# Substitutions in a minibinder against a Limisphaerales NYN domain protein

## The starting design

The starting design is a 94-residue, three-helix minibinder that rests its second and third helices on a largely helical face of the target, an NYN domain-containing protein from a Limisphaerales bacterium. All structures here, and every gain or loss attributed to them, come from computation rather than measurement.

Target sequence: MNYVRILIDGYSLLHAWPELCGSNPPHSEAARDALLKMMRLYHDVAGIPVTIFYDGAGAFPETAPDSTAEVEIIYSSACQTADQLIERTALRLTKFGEVAVVTDDEVESSLVRGFGCYTFSCAMFIEQVLTAVGQMRDRINQMRSTQKEQFGQKLLPNE

Starting binder sequence: DDDELSALFEKLRKAFRKKYEKYADELEDAKKKKKSKEAIDELEFLLAIFTAGMKEIDKLYKEGKKNGKGKSPVKVFKKIADRGERYFKDFEKN

In silico complex, binder last:
């Protein structure tokens, strides 16, 4: 499926992904940095733009300094949760193509599906990311193995 | 039973449609009075919430009737309605 954008509840995904967080708490800057790096890798492999939403405390929603067009990072406001911002953003984006929302919230999932969006649970999305990254790694390893076999055959005297 | 579930679904569906019609009227008034872009955008979002809710409740009712999980759509419907009301109250405070 080629989505125009995947919208992610960042802390929900981090809580569901202890392997990514390691020893870092899910609400830590280190955990958020790990998710950003993983989403950049996922975009490099799959070509699908991503927006990660976090709950914020400011007067207005803010885009993080290390946000890019391909992997956006948006903090909500004190008056508006990340879930609410995701729902508004999902609706707005449906006129441009197919949108996916990563959420474990049953109500959010129902609403965005009613907008015409696709949904992933956090567990399903983690599997998709790891599968995509693993398939690219397997292709690289196959290319390296083929290259090694060709080099070895070329060095053998009987060929 | 199936008859009781159908009656409850139709009652909730009528209530949800009534709220949709209320916000649709408010949107038409807001456009005629040339209210701010922010006000019109919020009313359009509220209509989208109730439209999405009606679509999903109908889907869940059909699935629930098939699988015998009829009370699940009522719970989701009430939560969607509550979320829509919260958005509207936040809009009125601004």
């Amino acid at each position: 499926m080629n989505y125009v954008r995947i919208l992610i509840d960042g802390y929900s995904l981090l809580h569901a992904w202890p392997e990514l967080c390691g020893s870092n708490p899910p609400h830590s800057e280190a955990a958020r940095d790990a998710l950003l790096k993983m989403m950049r890798l996922y975009h490099d492999v799959a070509g699908i733009p991503v927006t990660i939403f976090y709950d914020g405390a400011g007067a207005f929603p803010e885009t993080a300094p290390d946000s890019t067009a391909e992997v956006e990072i948006i903090y909500s406001s004190a008056c508006q949760t990340a879930d609410q911002l995701i729902e508004r953003t999902a609706l707005r984006l449906t006129k441009f193509g197919e949108v996916a929302v990563v959420t474990d919230d049953e109500v959010e999932s129902s609403l965005v599906r009613g907008f015409g969006c696709y949904t992933f649970s956090c567990a399903m999305f983690i599997e998709q990311v790891l599968t995509a990254v693993g398939q690219m790694r397997d292709r690289i390893n196959q290319m390296r193995s083929t290259q090694k076999e060709q080099f070895g055959q070329k060095l053998l005297p009987n060929e | 039973d199936d008859d009781e579930l159908s009656a409850l679904f139709e009652k909730l569906r009528k209530a949800f449609r009534k709220k949709y019609e209320k916000y649709a009227d408010e949107l038409e008034d807001a456009k005629k009075k040339k209210k701010s872009k922010e006000a019109i955008d919020e009313l359009e979002f509220l209509l989208a919430i109730f439209t999405a809710g009606m679509k999903e409740i109908d889907k869940l009712y059909k699935e629930g009737k098939k699988n015998g999980k009829g009370k699940s759509p009522v719970k989701v419907f009430k939560k969607i309605a509550d979320r829509g009301e919260r958005y509207f109250k936040d809009f009125e405070k601004n």

The middle of the interface is nonpolar. Binder Ile49, Ala52 and Ile80 gather around target Leu111, while binder Phe45 and Ala48 lie against target Leu91. Around them, salt bridges join binder Glu42 to target Arg88, binder Glu56 to target Arg113, and binder Arg83 to target Glu87 and Asp105. Binder Tyr87 hydrogen-bonds to target Glu87. Each round alters the current lead, the best design so far, and is compared with it.

## Round 1: p.Ala24Gly + p.Glu42Asp

Computed binding goes up sharply, and both substitutions are carried forward. Binder position 24, in helix 1, has no stable target contact before or after. In helix 2, the shorter Asp42 keeps the salt bridge to target Arg88. Binder Phe45 exchanges target Leu91 for Gln84, and binder Arg83 stops packing against target Glu87 while remaining paired with its charge. A shorter bridge may seat the helix differently, but neither substitution is tested alone.

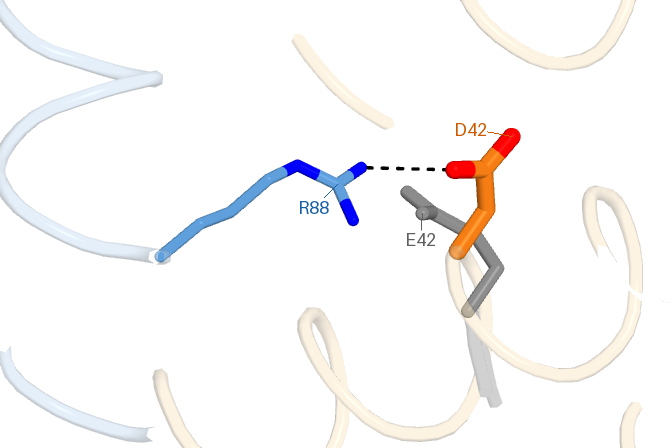
Binder p.Glu42Asp beside target Arg88, with the old side chain in gray, the new one in orange and target residues in blue. In every panel, a dashed line is a polar contact in that particular model; a bond that most other predictions lack is treated as absent in the text.

## Round 2: p.Asp41Gly + p.Val76Ile + p.Arg83Glu + p.Tyr87Lys

The modelled interface deteriorates severely, leaving no reliable placement for the binder. In the lead, binder Asp41 only grazes target Arg88, and binder Val76 rests on target Glu106. The more suspect changes lie further along helix 3. Glutamate at 83 would face the acidic target Glu87 and Asp105 that arginine pairs with, and lysine at 87 removes the ring lying on target Gln84.

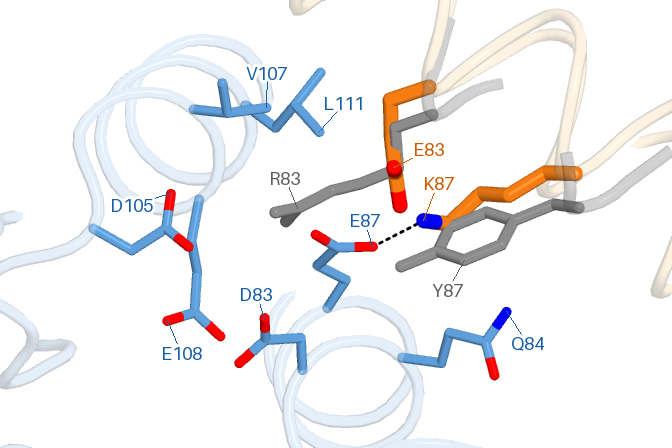
Binder p.Arg83Glu + p.Tyr87Lys with target residues including Gln84, Glu87 and Asp105.

## Round 3: p.Leu27Phe + p.Tyr87Arg

This pair sends computed binding far down, and the complex cannot be modelled with confidence. Binder Leu27 lies in helix 1, off the interface. Arginine at 87 could in principle pair with target Glu87, but it may be a poor replacement for a rigid ring that both covers target Gln84 and positions a hydroxyl. A folding effect from binder Phe27 is also possible.

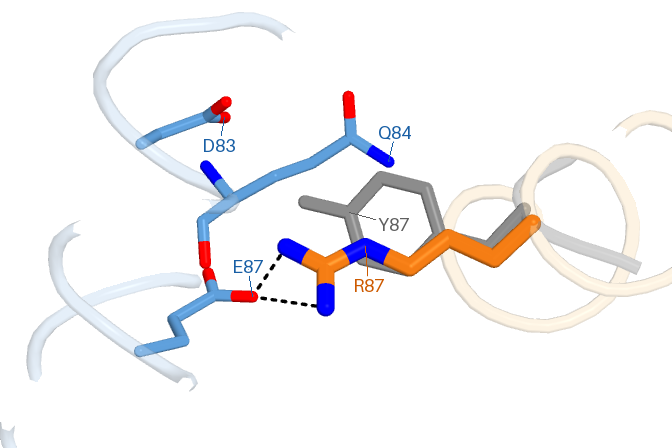
Binder p.Tyr87Arg with target Asp83, Gln84 and Glu87.

## Round 4: p.Asp42Glu + p.Ala48Leu + p.Glu56Ala + p.Tyr87Phe

Computed binding goes down steeply, with no dependable binding mode. Binder Glu42 is compatible with docking in the starting design, so suspicion falls mainly on the other substitutions. Leucine at 48 adds bulk where alanine already meets target Leu91. Alanine at 56 gives up the bridge to target Arg113, and phenylalanine at 87 lacks the hydroxyl that bonds to target Glu87.

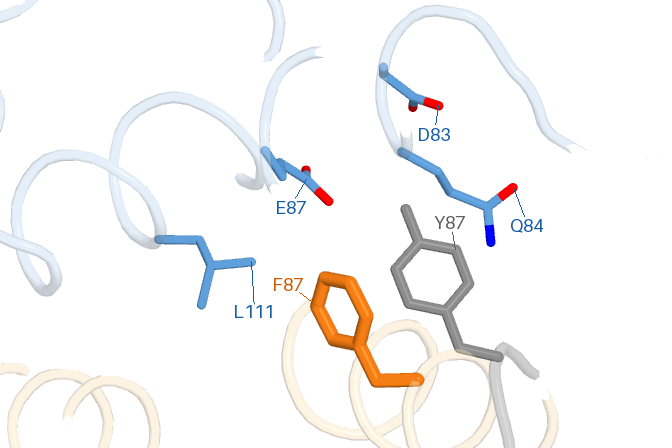
Binder p.Tyr87Phe with target Asp83, Gln84, Glu87 and Leu111.

## Round 5: p.Lys18Asp + p.Asp25Ala + p.Asp29Lys + p.Gly53Ala

The modelled interface probably deteriorates, and the lead is kept. The helix 1 positions stay clear of the target. In helix 2, the new methyl group of Ala53 brushes target Leu111, while binder Ile80 loses its hold on that leucine and binder Phe45 leaves target Gln84. The methyl may disturb the packing, although the altered charges on helix 1 could also contribute.

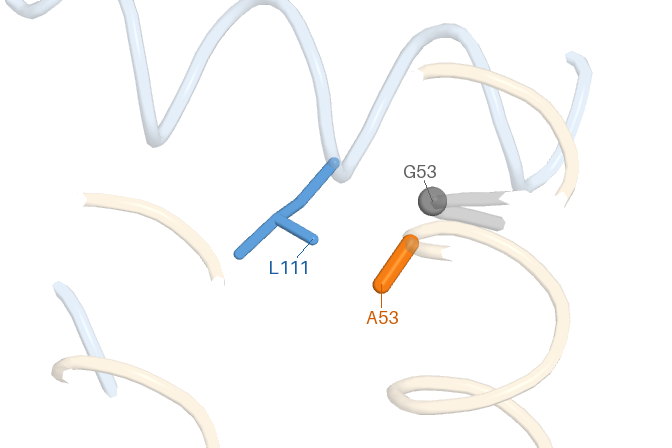
Binder p.Gly53Ala beside target Leu111.

## Round 6: p.Arg83Leu + p.Asn94His

A large drop in computed binding follows, and the binder's position becomes uncertain. Binder Asn94, at the end of the chain, makes only glancing contact with target Cys79. The likelier cause is at 83, where leucine might still pack on target Val107 but cannot replace the salt bridges to target Glu87 and Asp105.

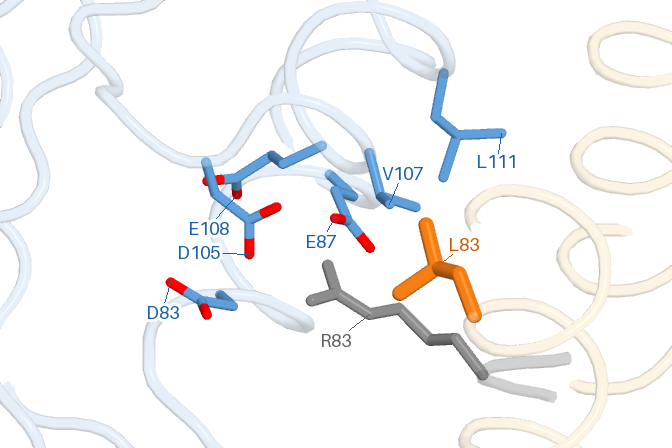
Binder p.Arg83Leu with target residues including Glu87, Asp105 and Val107.

## Round 7: p.Phe45Tyr + p.Lys55Tyr + p.Glu56Asp + p.Arg83Glu

The modelled interface deteriorates badly, and no convincing complex emerges. The charge reversal at binder position 83 recurs, again opposite target acids. In helix 2, Tyr45 adds a hydroxyl to a ring fitted among target Gln84, Glu87, Arg88 and Phe115, and Asp56 shortens the reach toward target Arg113. Binder Lys55 has little contact with target Gly114 to lose. The individual effects cannot be separated.

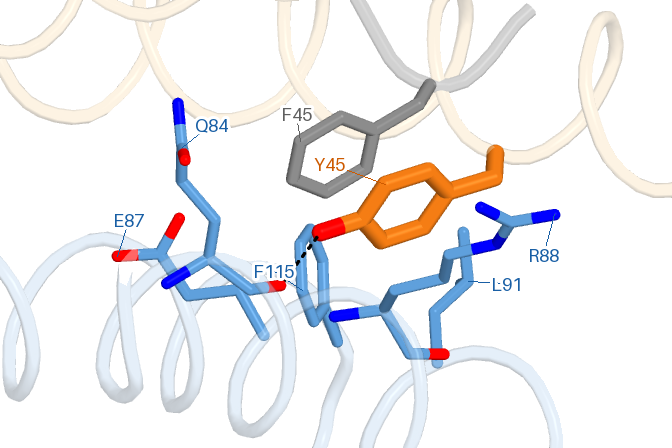
Binder p.Phe45Tyr with target Gln84, Glu87, Arg88, Leu91 and Phe115.

## Round 8: p.Ala48Gly + p.Ile49Val + p.Tyr61Ala + p.Val76Leu

Computed binding goes down, and the set is discarded. Binder Gly48 no longer packs on target Leu91 and merely skims Phe115. Binder Val49 scarcely reaches target Leu111, and binder Ile80 also loses that contact. Position 61 stays off the interface. In helix 3, Leu76 adds target Val107 to the existing Glu106 contact, but the thinner packing at the nonpolar centre plausibly outweighs this.

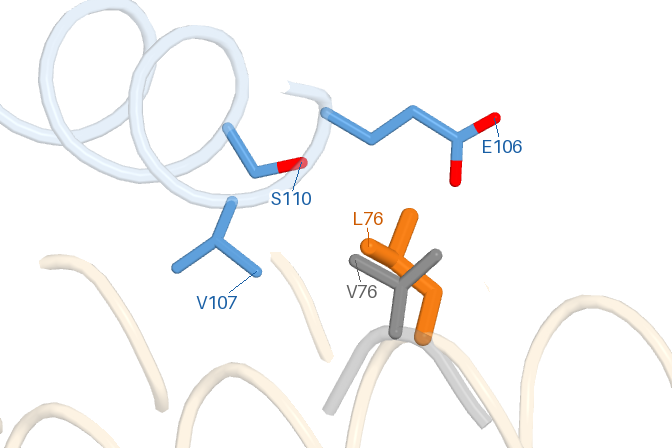
Binder p.Val76Leu with target Glu106, Val107 and Ser110.

## Round 9: p.Phe45Glu + p.Glu56Leu + p.Val76His + p.Ile80Phe

Here computed binding goes down heavily, without a trustworthy docked structure. Glutamate at 45 replaces a broad aromatic surface with a charge near target Glu87, and leucine at 56 cannot pair with target Arg113. In helix 3, His76 and Phe80 put rings where aliphatic side chains fit against target Glu106, Val107 and Leu111. Any of these changes could be responsible.

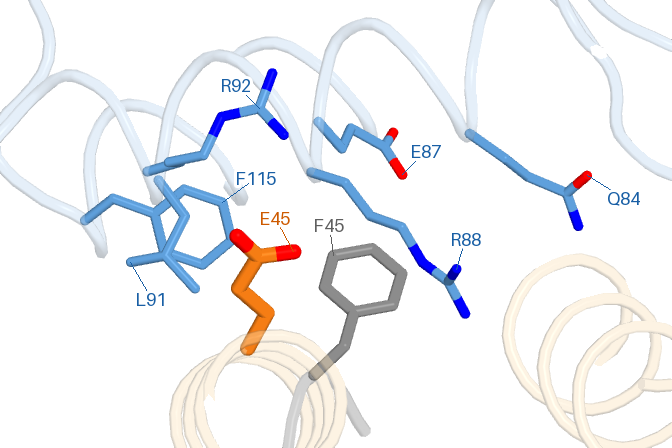
Binder p.Phe45Glu with target residues including Glu87, Arg88 and Phe115.

## Round 10: p.Phe45Asp + p.Lys55His

The modelled interface deteriorates greatly and loses any well-defined arrangement. Because binder Lys55 is only marginally in contact with target Gly114, position 45 is the stronger suspect. Aspartate is too small and polar to cover the surface from target Gln84 to Phe115, and nearby target Arg88 apparently does not compensate.

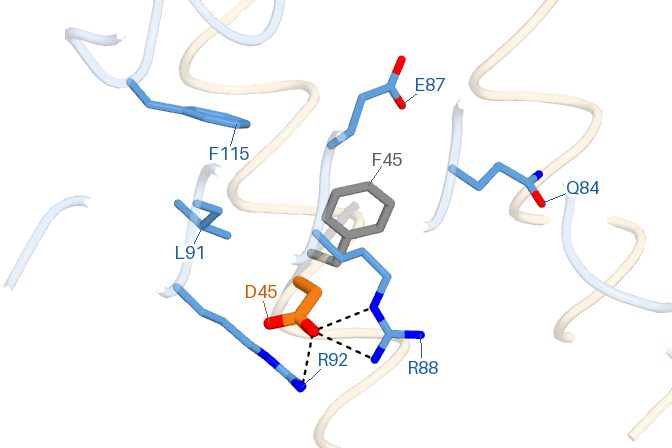
Binder p.Phe45Asp with target residues including Gln84, Glu87, Arg88 and Phe115.

## Round 11: p.Lys59Glu + p.Tyr87His

With this pair, computed binding goes far down and docking becomes unreliable. Binder Lys59 sits near the like-charged target Arg113, so glutamate looks favorable on electrostatic grounds. Any benefit may be masked by binder His87, which has a polar ring but lacks the reach of tyrosine toward target Glu87.

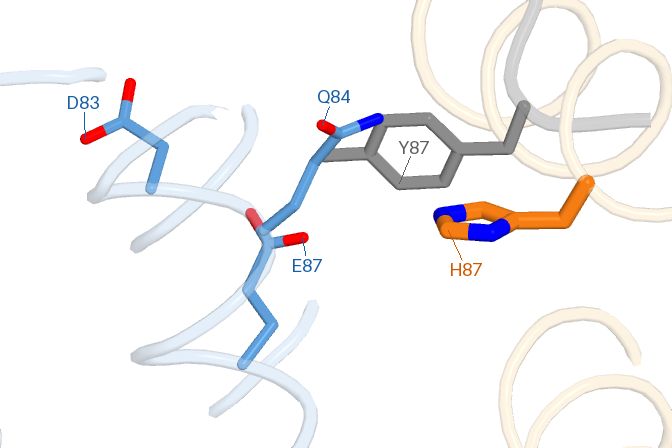
Binder p.Tyr87His with target Asp83, Gln84 and Glu87.

## Round 12: p.Val76Leu + p.Lys79Arg

The modelled interface improves, and this design becomes the current lead. Binder Leu76 packs on target Val107 as well as Glu106, as in round 8, but now with helix 2 intact. Binder Arg79 retains the lysine's contact with target Val107 and adds a salt bridge to target Glu106. Both changes plausibly help secure helix 3, though their shares are unknown.

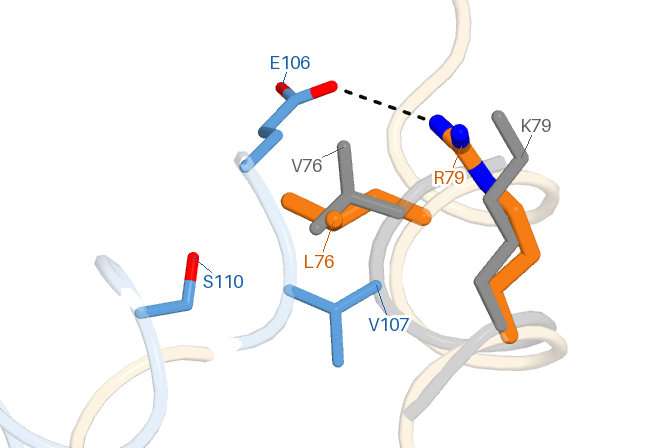
Binder p.Val76Leu + p.Lys79Arg with target Glu106, Val107 and Ser110.

## Round 13: p.Glu56Asp + p.Leu76Met + p.Arg83Lys + p.Tyr87Phe

Although each substitution is conservative, computed binding goes down sharply and no credible complex is obtained. Binder Asp56 has less reach toward target Arg113, Met76 reshapes the contact with target Glu106 and Val107, and Phe87 cannot hydrogen-bond to target Glu87. Binder Lys83 keeps its charge but lacks the broad guanidinium group that spans target Glu87 and Asp105. Geometry may matter here as much as charge.

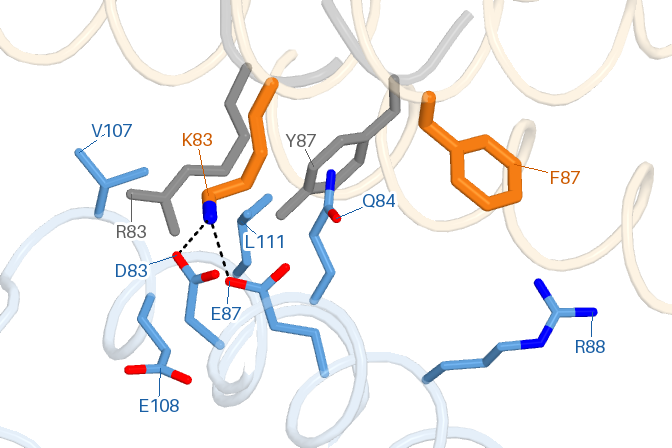
Binder p.Arg83Lys + p.Tyr87Phe with target residues including Gln84, Glu87 and Val107.

## Round 14: p.Phe45Asp + p.Glu56Ser

The modelled interface deteriorates drastically, with the binder's orientation unresolved. Helix 2 gives up both the Phe45 ring and the Glu56 side chain, which packs on target Ser110 and bridges to target Arg113. The short, polar replacements seem unable to do either job.

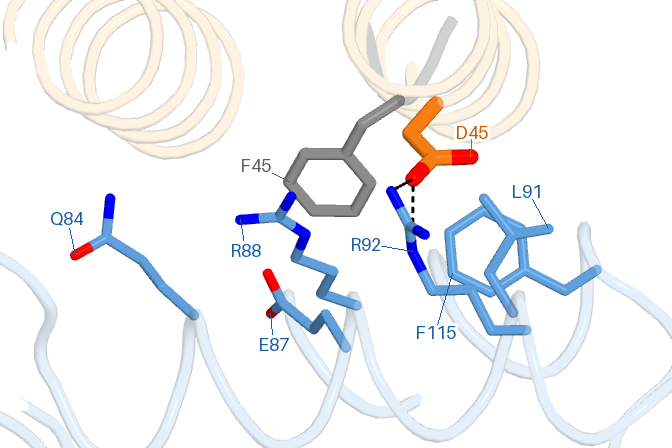
Binder p.Phe45Asp with target residues including Gln84, Glu87, Arg88 and Phe115.

## Round 15: p.Ala52Leu + p.Lys59Ser

Computed binding goes down by a wide margin, and the binder has no assured position. Serine at 59 removes a like charge near target Arg113, which should be harmless. Binder Ala52, however, fits closely against target Leu111, Gly114 and Phe115, so leucine there may force the helices apart.

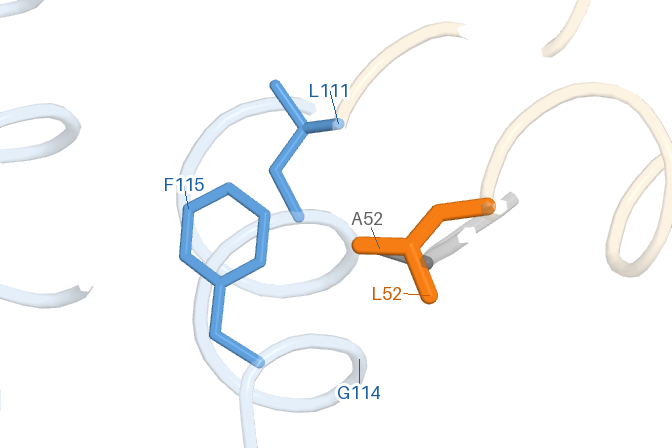
Binder p.Ala52Leu with target Leu111, Gly114 and Phe115.

## Round 16: p.Phe45Tyr + p.Arg79Phe

The modelled interface deteriorates severely, and no docking can be trusted. Phenylalanine at binder position 79 forfeits the salt bridge to target Glu106. Tyrosine at 45 keeps the ring, but its hydroxyl may be hard to accommodate against the target. As in round 7, its effect is not isolated.

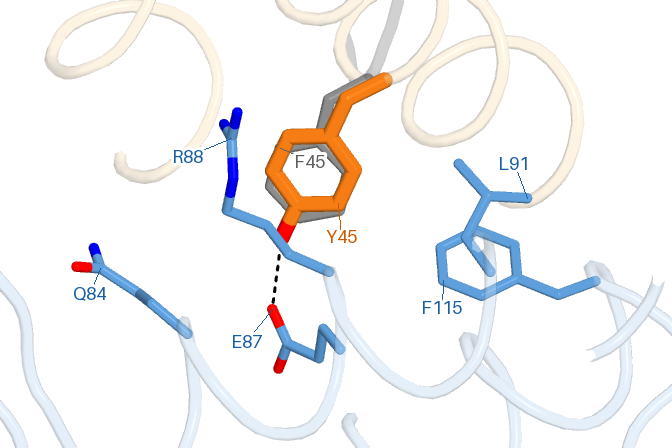
Binder p.Phe45Tyr with target Gln84, Glu87, Arg88, Leu91 and Phe115.

## Round 17: p.Asp3Ala + p.Leu60His + p.Gly70Ala + p.Ile80Val

Computed binding goes up, and all these substitutions enter the lead. Binder positions 3 (helix 1), 60 (helix 2) and 70 (a loop) make no lasting target contact. Binder Val80 keeps the isoleucine's packing on target Val107 and Leu111, and binder Glu56 gains contact with target Gly114. The smaller side chain may allow a closer fit, but the contacts do not clearly explain the gain.

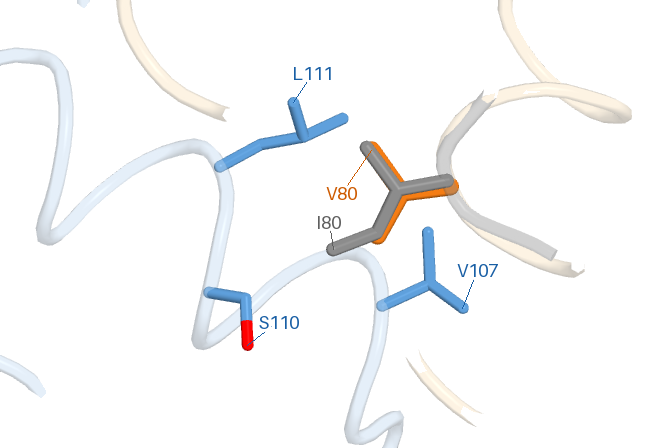
Binder p.Ile80Val with target Val107, Ser110 and Leu111.

## The resulting design

The best design overall combines the substitutions of rounds 1, 12 and 17. Its computed binding is far above that of the start, and its interface is modelled with confidence.

Final binder sequence: DDAELSALFEKLRKAFRKKYEKYGDELEDAKKKKKSKEAIDDLEFLLAIFTAGMKEIDKHYKEGKKNGKAKSPVKLFKRVADRGERYFKDFEKN

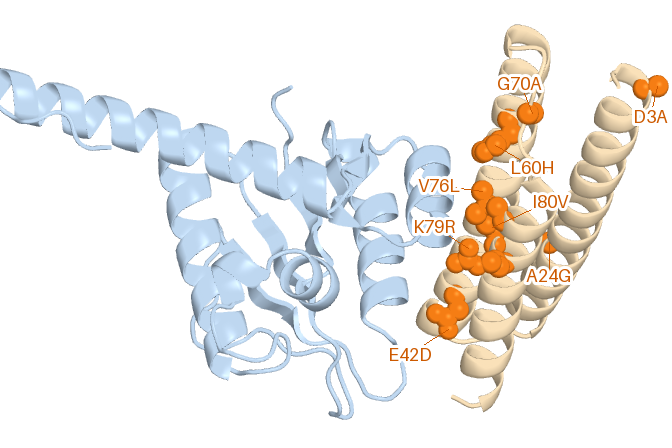
The final complex, with the target in pale blue, the binder in pale orange and side chains that differ from the start as orange spheres.

## What the predictions favor at this site

Because substitutions always come in groups, preferences at single positions are inferences. At the centre, the predictions favor close nonpolar packing: binder Ile49 and Val80 on target Leu111, small alanines at 48 and 52 against target Leu91, Gly114 and Phe115, and Leu76 on target Glu106 and Val107. Binder position 45 appears to need the uncharged, hydroxyl-free ring of phenylalanine, and position 87 both the ring and the hydroxyl of tyrosine.

Around this centre, they favor complementary charges of suitable length and shape. Binder Asp42 and Glu56 meet target Arg88 and Arg113, binder Arg79 meets target Glu106, and binder Arg83 spans target Glu87 and Asp105.

Every design that replaces binder Phe45, Glu56, Arg83 or Tyr87 fares far worse in the models, even when the replacement is a close relative. The predictions also argue against bulky residues at binder positions 48, 52 and 80, and against trimming 48 and 49 together. Whether removing the like charge of binder Lys59 near target Arg113 would help remains unresolved.